# Nanobody variants against pertussis toxin subunit 5

Target, pertussis toxin subunit 5 from Bordetella: MQRQAGLPLKANPMHTIASILLSVLGIYSPADVAGLPTHLYKNFTVQELALKLKGKNQEFCLTAFMSGRSLVRACLSDAGHEHDTWFDTMLGFAISAYALKSRIALTVEDSPYPGTPGDLLELQICPLNGYCE

Starting nanobody, numbered sequentially along the chain: EVQLVESGGGLVQPGGSLTLSCAASGFTISSYLMAWYRQAPGKKRELVAGVFRSGNTFYMDSVKGRFTISRDNAKNSVYLQMNSLRAEDTAVYYCAALGLTKSFTDYWGQGTLVTVSS

Here is the predicted structure of the unmutated complex.
Amino acid sequence: MQRQAGLPLKANPMHTIASILLSVLGIYSPADVAGLPTHLYKNFTVQELALKLKGKNQEFCLTAFMSGRSLVRACLSDAGHEHDTWFDTMLGFAISAYALKSRIALTVEDSPYPGTPGDLLELQICPLNGYCE
Amino acid sequence: EVQLVESGGGLVQPGGSLTLSCAASGFTISSYLMAWYRQAPGKKRELVAGVFRSGNTFYMDSVKGRFTISRDNAKNSVYLQMNSLRAEDTAVYYCAALGLTKSFTDYWGQGTLVTVSS
């Protein structure tokens, strides 16, 4: 696998090494052993939201921003969730946060492909007129 | 071939002004969040300002009130007006086109040097 070909020089070798070691020791399921770094972003607001088809699956993506901090892009696909409400629930939270300009907290897993949005894992709408702690 | 080409960098005294331009070719910026980043020697590349597809703008605190970003989709170009320049604004400035979805590839320019010095 050519993970560093054409990539920025800031690859995270500790994540890669840990994933390989855990797989070799048989501690984790082979299906999803290599977790990428996750990041928690608190008190951001959704600035853009898009829903589209990606092949046979739905995908929504958002951009979130907090003045003086950062810009975050994340997506969620309905792949593997055809028989539960995960995708629809997360989309509903995102639409509500966008429409109400609510502060949110979101957990994003880094993409393995530099220059692409991460994977949205969790989304919380912060307390009314308050902050996520 | 897809390109973002920055221009307008140079040497300027503190308190001076510069306008950076970014011309896109091989793709249409109308579908992208357009942003300026900068990288000073020995430091990580940092976000400076951006303009969403809607035209709404945002700025990092360090440049708010001094810099103005704008986009012109008809000319396929983005601009950064930099006023009241300070020594800490010295950096290579990069134009970026950031996709909203995973179907869009991010594009980056080669950079233009801005030096703020007496």

Every structure and effect on binding described here came from computation, not from an experiment.

## CDR3 and the target's charged residues

The first variant carried L100->R in the binder's CDR3, where the leucine had rested against target E48, A50 and L62. Applied to the starting design, the mutation was predicted to disfavor binding, so the start remained the working design. No reliable pose emerged, but a long, charged side chain may have suited this partly nonpolar spot poorly.

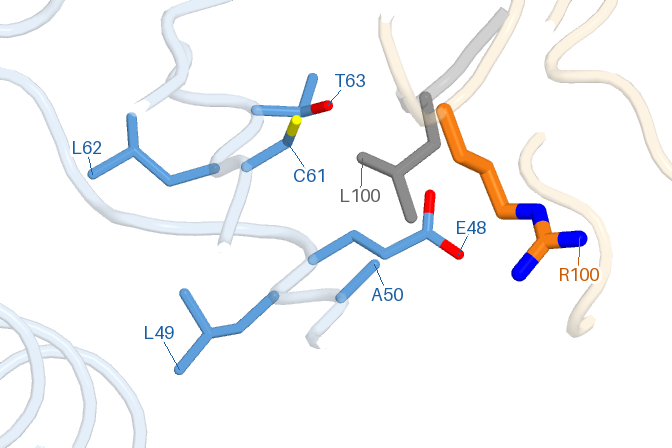
L100->R near target E48, A50 and L62, with the old side chain gray, the new one orange and target residues blue. The close-ups each come from a single predicted structure, whose polar contacts are dashed; some don't hold up in repeat predictions, and the text doesn't count them.

D106->T replaced a binder aspartate that formed a salt bridge with target R73 and lay against G115. Owing to this mutation, the modelled complex weakened greatly. The binder could not be placed with confidence, possibly because neutral threonine offered R73 no countercharge.

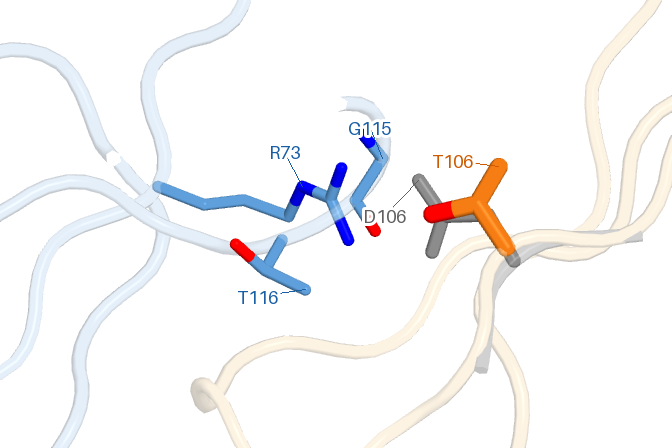
D106->T laid onto the earlier pose, with target R73, G115 and T116.

R53->T/D106->Y changed the binder's salt-bridge partners for target E48 and R73, respectively. The binder bearing both was predicted to stick far worse than the working design. Its pose was uncertain. Lost charge pairing was a likely cause, though the share of each mutation was unknown.

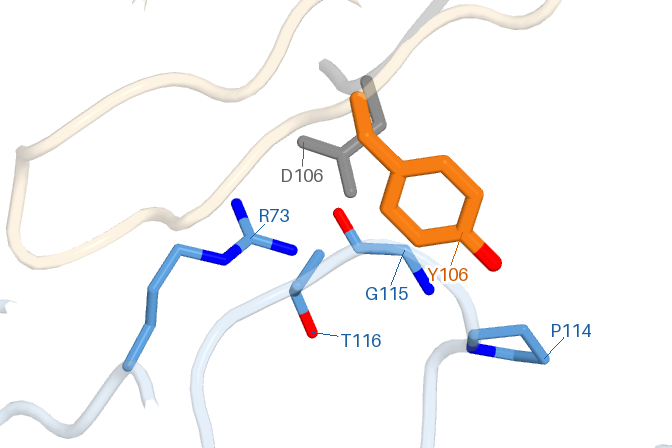
D106->Y laid onto the earlier pose, with target R73, P114 and G115.

S103->D altered a CDR3 serine that hydrogen-bonded to target K52. The predicted interface was more stable afterward, and this variant became the working design. D103 formed salt bridges with target K52 and K54, suggesting that a negative charge served these neighboring lysines better than a hydroxyl.

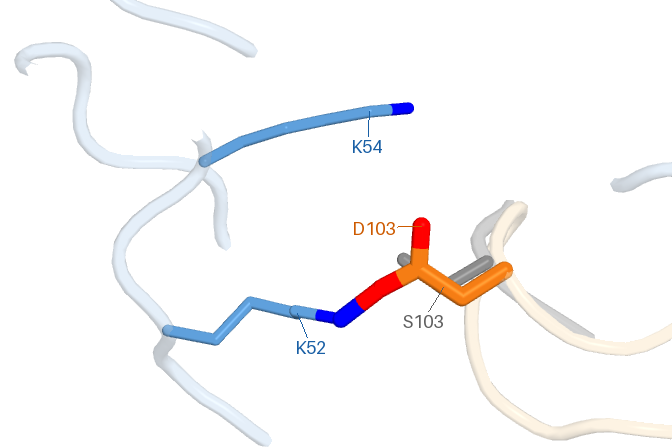
S103->D with target K52 and K54.

D103->Y then put an aromatic ring in place of the aspartate paired with those lysines. In the prediction, this strongly disfavored binding. No dependable pose was found, and the loss of charge attraction probably contributed.

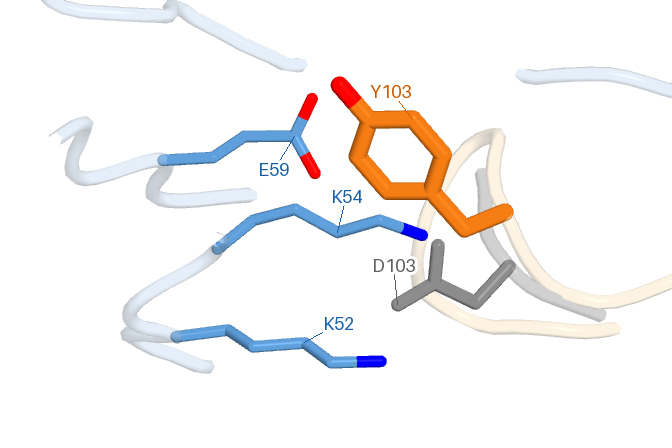
D103->Y with target K52, K54 and E59.

K102->P/T105->V removed a binder lysine that touched target C75 and P117 and paired with D119, along with a threonine that had no steady contact. With these mutations, the computed complex weakened sharply. Its geometry was unresolved. Proline gave up the charge and may have constrained the loop, but its effect could not be separated from the valine's.

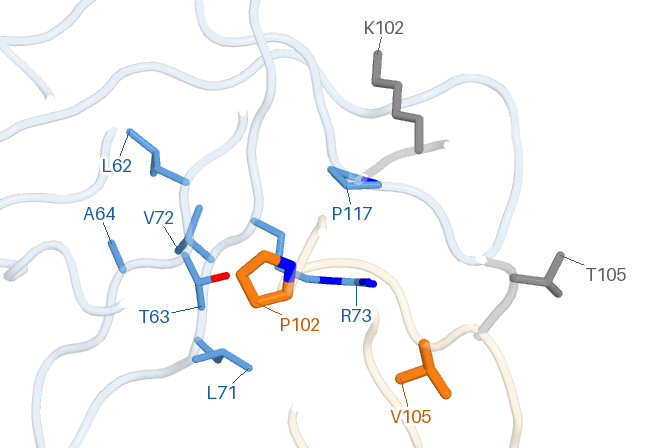
K102->P/T105->V laid onto the earlier pose, with target L71, R73 and P117.

## CDR3 along the target's strands

L98->G/T101->S trimmed binder side chains that had leaned on the target, L98 on R73 and T101 on K52 and C61. This binder was expected to hold on less well than the working design. G98 only grazed target M1 and R73, and S101 made similarly faint contacts. Binder K102 and D106 gained hydrogen bonds to the target backbone, but these apparently did not offset the thinner packing and the loss of D103's bridge to target K52.

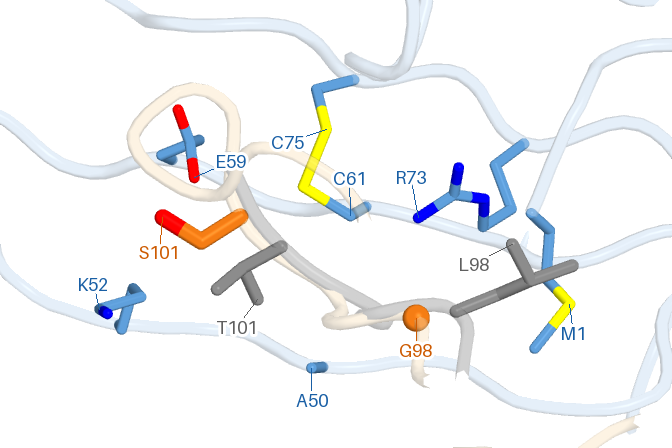
L98->G/T101->S with target K52, C61 and R73.

L100->E/D106->S exchanged the leucine lying against target E48, A50, C61 and L62, and the aspartate paired with target R73. The modelled interface was far less stable afterward. Without a trustworthy pose, the cause remained open: repulsion from target E48, loss of the R73 bridge, or both.

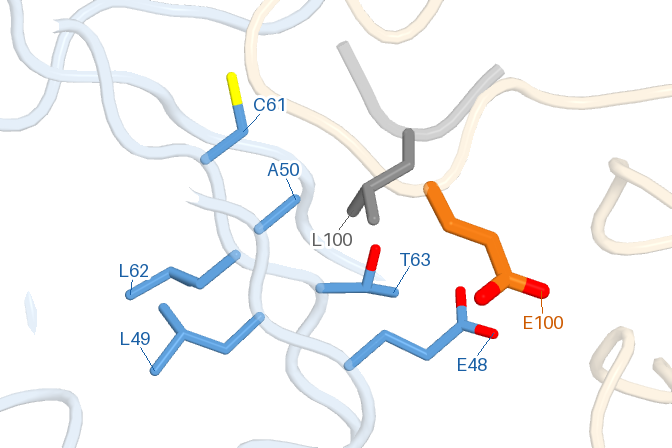
L100->E laid onto the earlier pose, with target E48, A50 and L62.

K102->R swapped the lysine that contacted target C75, P117 and D119 for another positive residue. Applied to the working design, it was predicted to favor binding and was carried forward. R102 kept those contacts, added a salt bridge to target E59 and hydrogen-bonded to the backbone of P117 and G118. Its broad guanidinium group likely reached partners that lysine's amine could not engage at once.

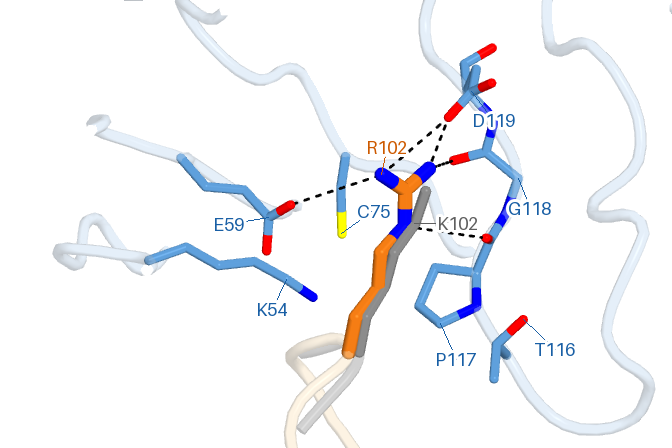
K102->R with target E59, P117, G118 and D119.

L98->Y enlarged the binder residue resting on target R73. Owing to the mutation, the predicted complex weakened. Y98 still touched R73 and also reached target L71, so the contacts did not explain the decline.

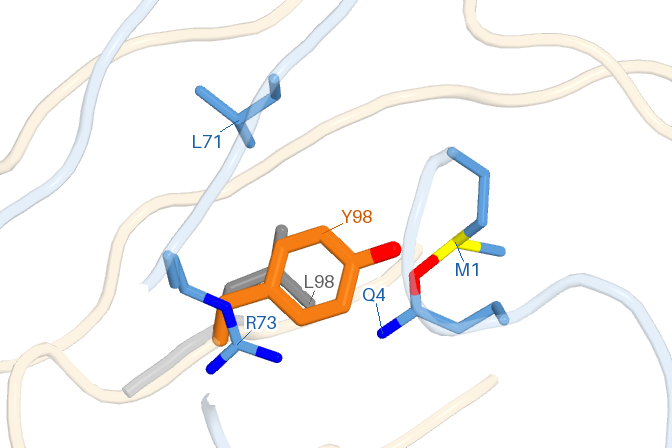
L98->Y with target L71 and R73.

L33->T/R102->P changed a CDR1 leucine touching target L71 and the arginine bridging target E59 and D119. The resulting binder was computed to stick worse than the working design. T33 hydrogen-bonded to target E48, while P102 stayed against C75 and P117 without the arginine's salt bridges or hydrogen bonds. That loss was a plausible cause, although neither mutation was tested alone.

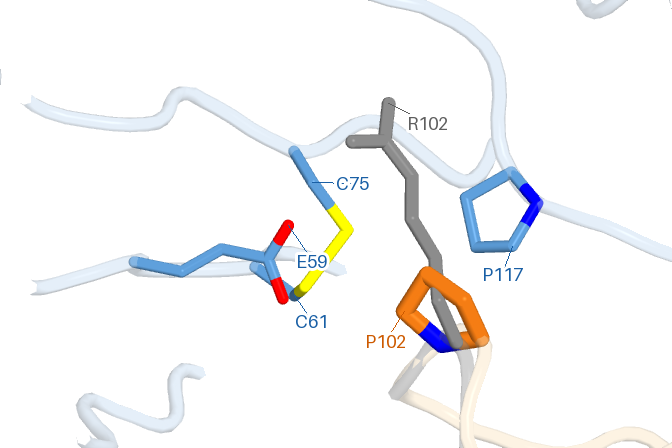
R102->P with target E59, C75 and P117, the old binder laid onto the new pose.

## The target's F65 patch and the CDR3 contacts

I29->F/F58->I combined a change at a CDR1 position lacking steady target contact with one in CDR2, where F58 lay against target F65 and L71. The computed interface was more stable, and both mutations entered the working design. F29 made no steady contact either, and I58 touched only F65. Binder L33 and F52 also left target L71, with F52 gaining T63. The smaller residue at 58 may have let the binder settle differently, but an indirect effect of F29 remained possible.

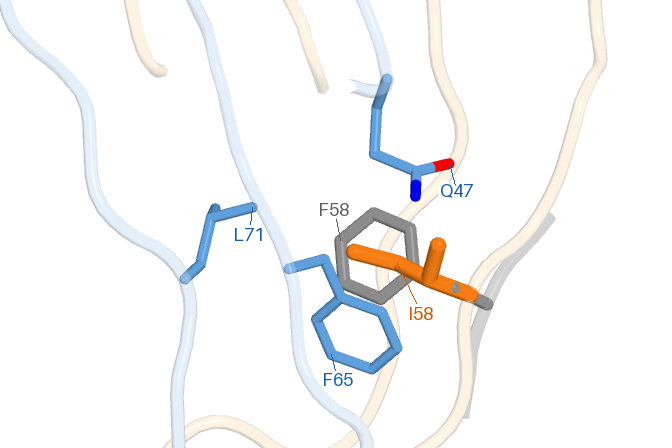
F58->I with target Q47, F65 and L71.

D106->Y, this time alone, replaced the aspartate that met target R73 and G115. On the working design, it was predicted to disfavor binding heavily. No convincing pose was obtained. Since the much smaller threonine had also fared badly here, missing charge seemed a better explanation than bulk.

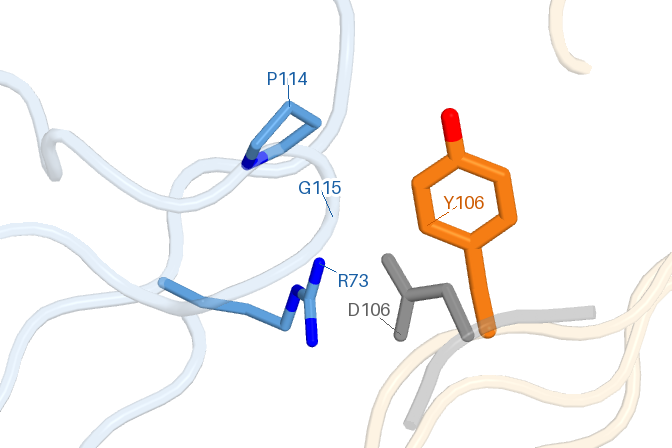
D106->Y with target R73, P114 and G115.

Y59->F/R102->W altered a CDR2 tyrosine that only brushed target F65 and S67, plus the arginine paired with target E59 and D119. The modelled complex weakened as a result. F59 remained marginal, while W102 spread over target residues including E59, C75, S77 and D119 and kept a hydrogen bond to the P117 backbone. Broad packing apparently could not replace the salt bridges. Binder D103 also sat near the like charge of target E59, and binder M60 lost contacts, so no single cause was established.

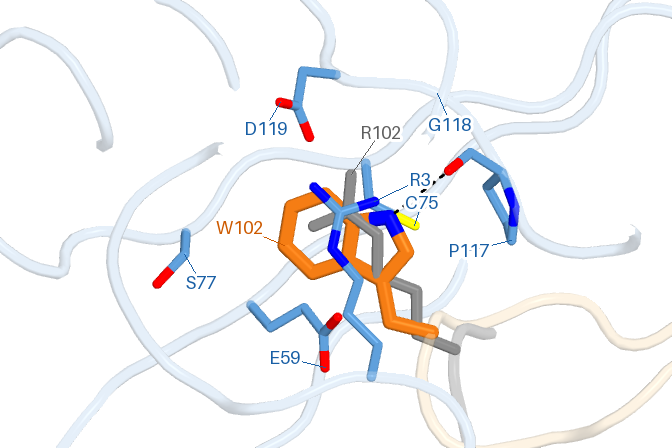
R102->W with target E59, C75, P117 and D119.

D103->Y was tried again, now beside R102, replacing the partner of target K52 and K54. The binder bearing it was predicted to stick less well than the working design. Y103 lay against K54 but could form no salt bridge, which again pointed to the value of an acid here.

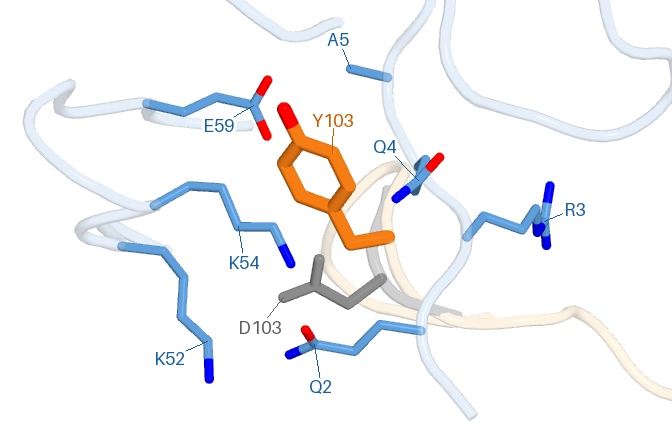
D103->Y with target K52, K54 and E59.

I58->W placed a large aromatic group where the binder's isoleucine touched target F65. The predicted interface became much less stable. W58 reached both F65 and L71, but in the binder's framework M60 came away from target F65 and S67, and D61 lost its backbone hydrogen bond to S67. The ring may have propped this edge of the interface apart.

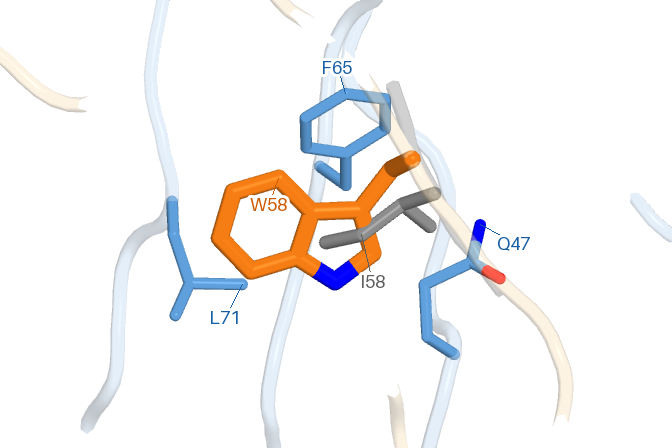
I58->W with target Q47, F65 and L71.

T105->E introduced a charge at a CDR3 position with no lasting target contact. The mutation was computed to be roughly neutral for binding and was not kept. E105 found no steady partner either, which probably explained the lack of effect.

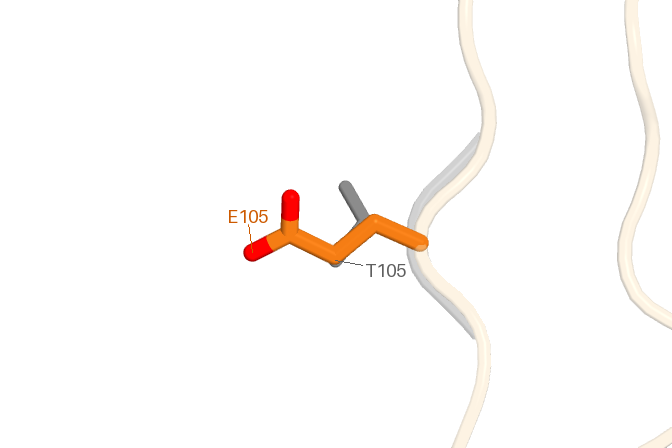
T105->E, with no target residue close enough to be drawn.

I58->Y substituted another aromatic residue for the isoleucine on target F65. Owing to this mutation, the modelled complex weakened greatly. Y58 touched F65 and L71, binder F52 returned from target T63 to L71, and binder M60 traded target F65 and S67 for G68. As with tryptophan, the ring seemed to disturb its neighbors' fit.

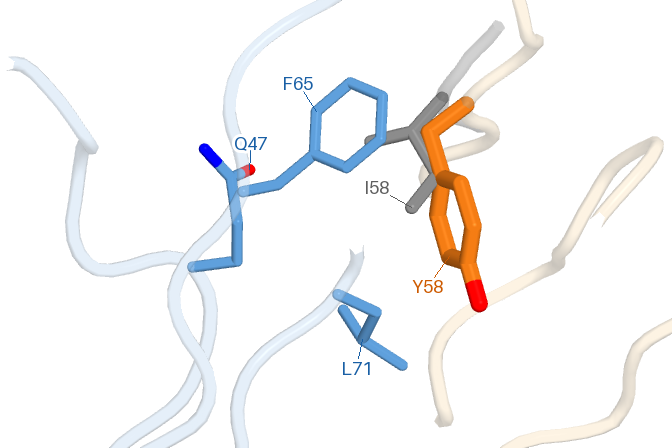
I58->Y with target Q47, F65 and L71.

## The whole interface

The best design in the series carried I29->F/F58->I/K102->R/S103->D. It was predicted to bind far better than the start, with a confidently modelled interface.

Final sequence: EVQLVESGGGLVQPGGSLTLSCAASGFTFSSYLMAWYRQAPGKKRELVAGVFRSGNTIYMDSVKGRFTISRDNAKNSVYLQMNSLRAEDTAVYYCAALGLTRDFTDYWGQGTLVTVSS

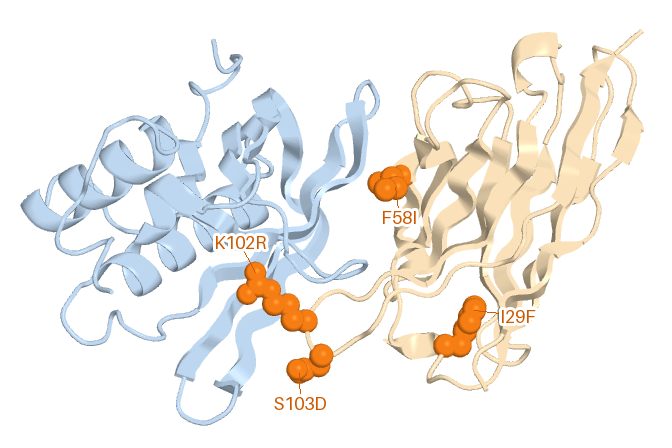
The final complex, with the target pale blue, the binder pale orange and side chains that differ from the start as orange spheres.

The predictions favored a CDR3 whose charges complemented the target's: aspartate at 106 for target R73, aspartate at 103 for target K52 and K54, and arginine at 102 for target E59, D119 and the nearby backbone. Leucine was preferred to tyrosine at binder position 98 and to arginine at 100. Binder T101 on target K52 and C61, and binder R53 paired with target E48, also belonged to the interface, though neither was varied alone.

Against target F65, the predictions favored a compact aliphatic residue at binder position 58, with framework M60 and D61 close to target S67. Binder position 105 tolerated glutamate. The changes to avoid, by these predictions, were removing the charges at 102, 103 or 106, putting a charge at 100, shrinking 98 and 101 together, and placing tryptophan or tyrosine at 58.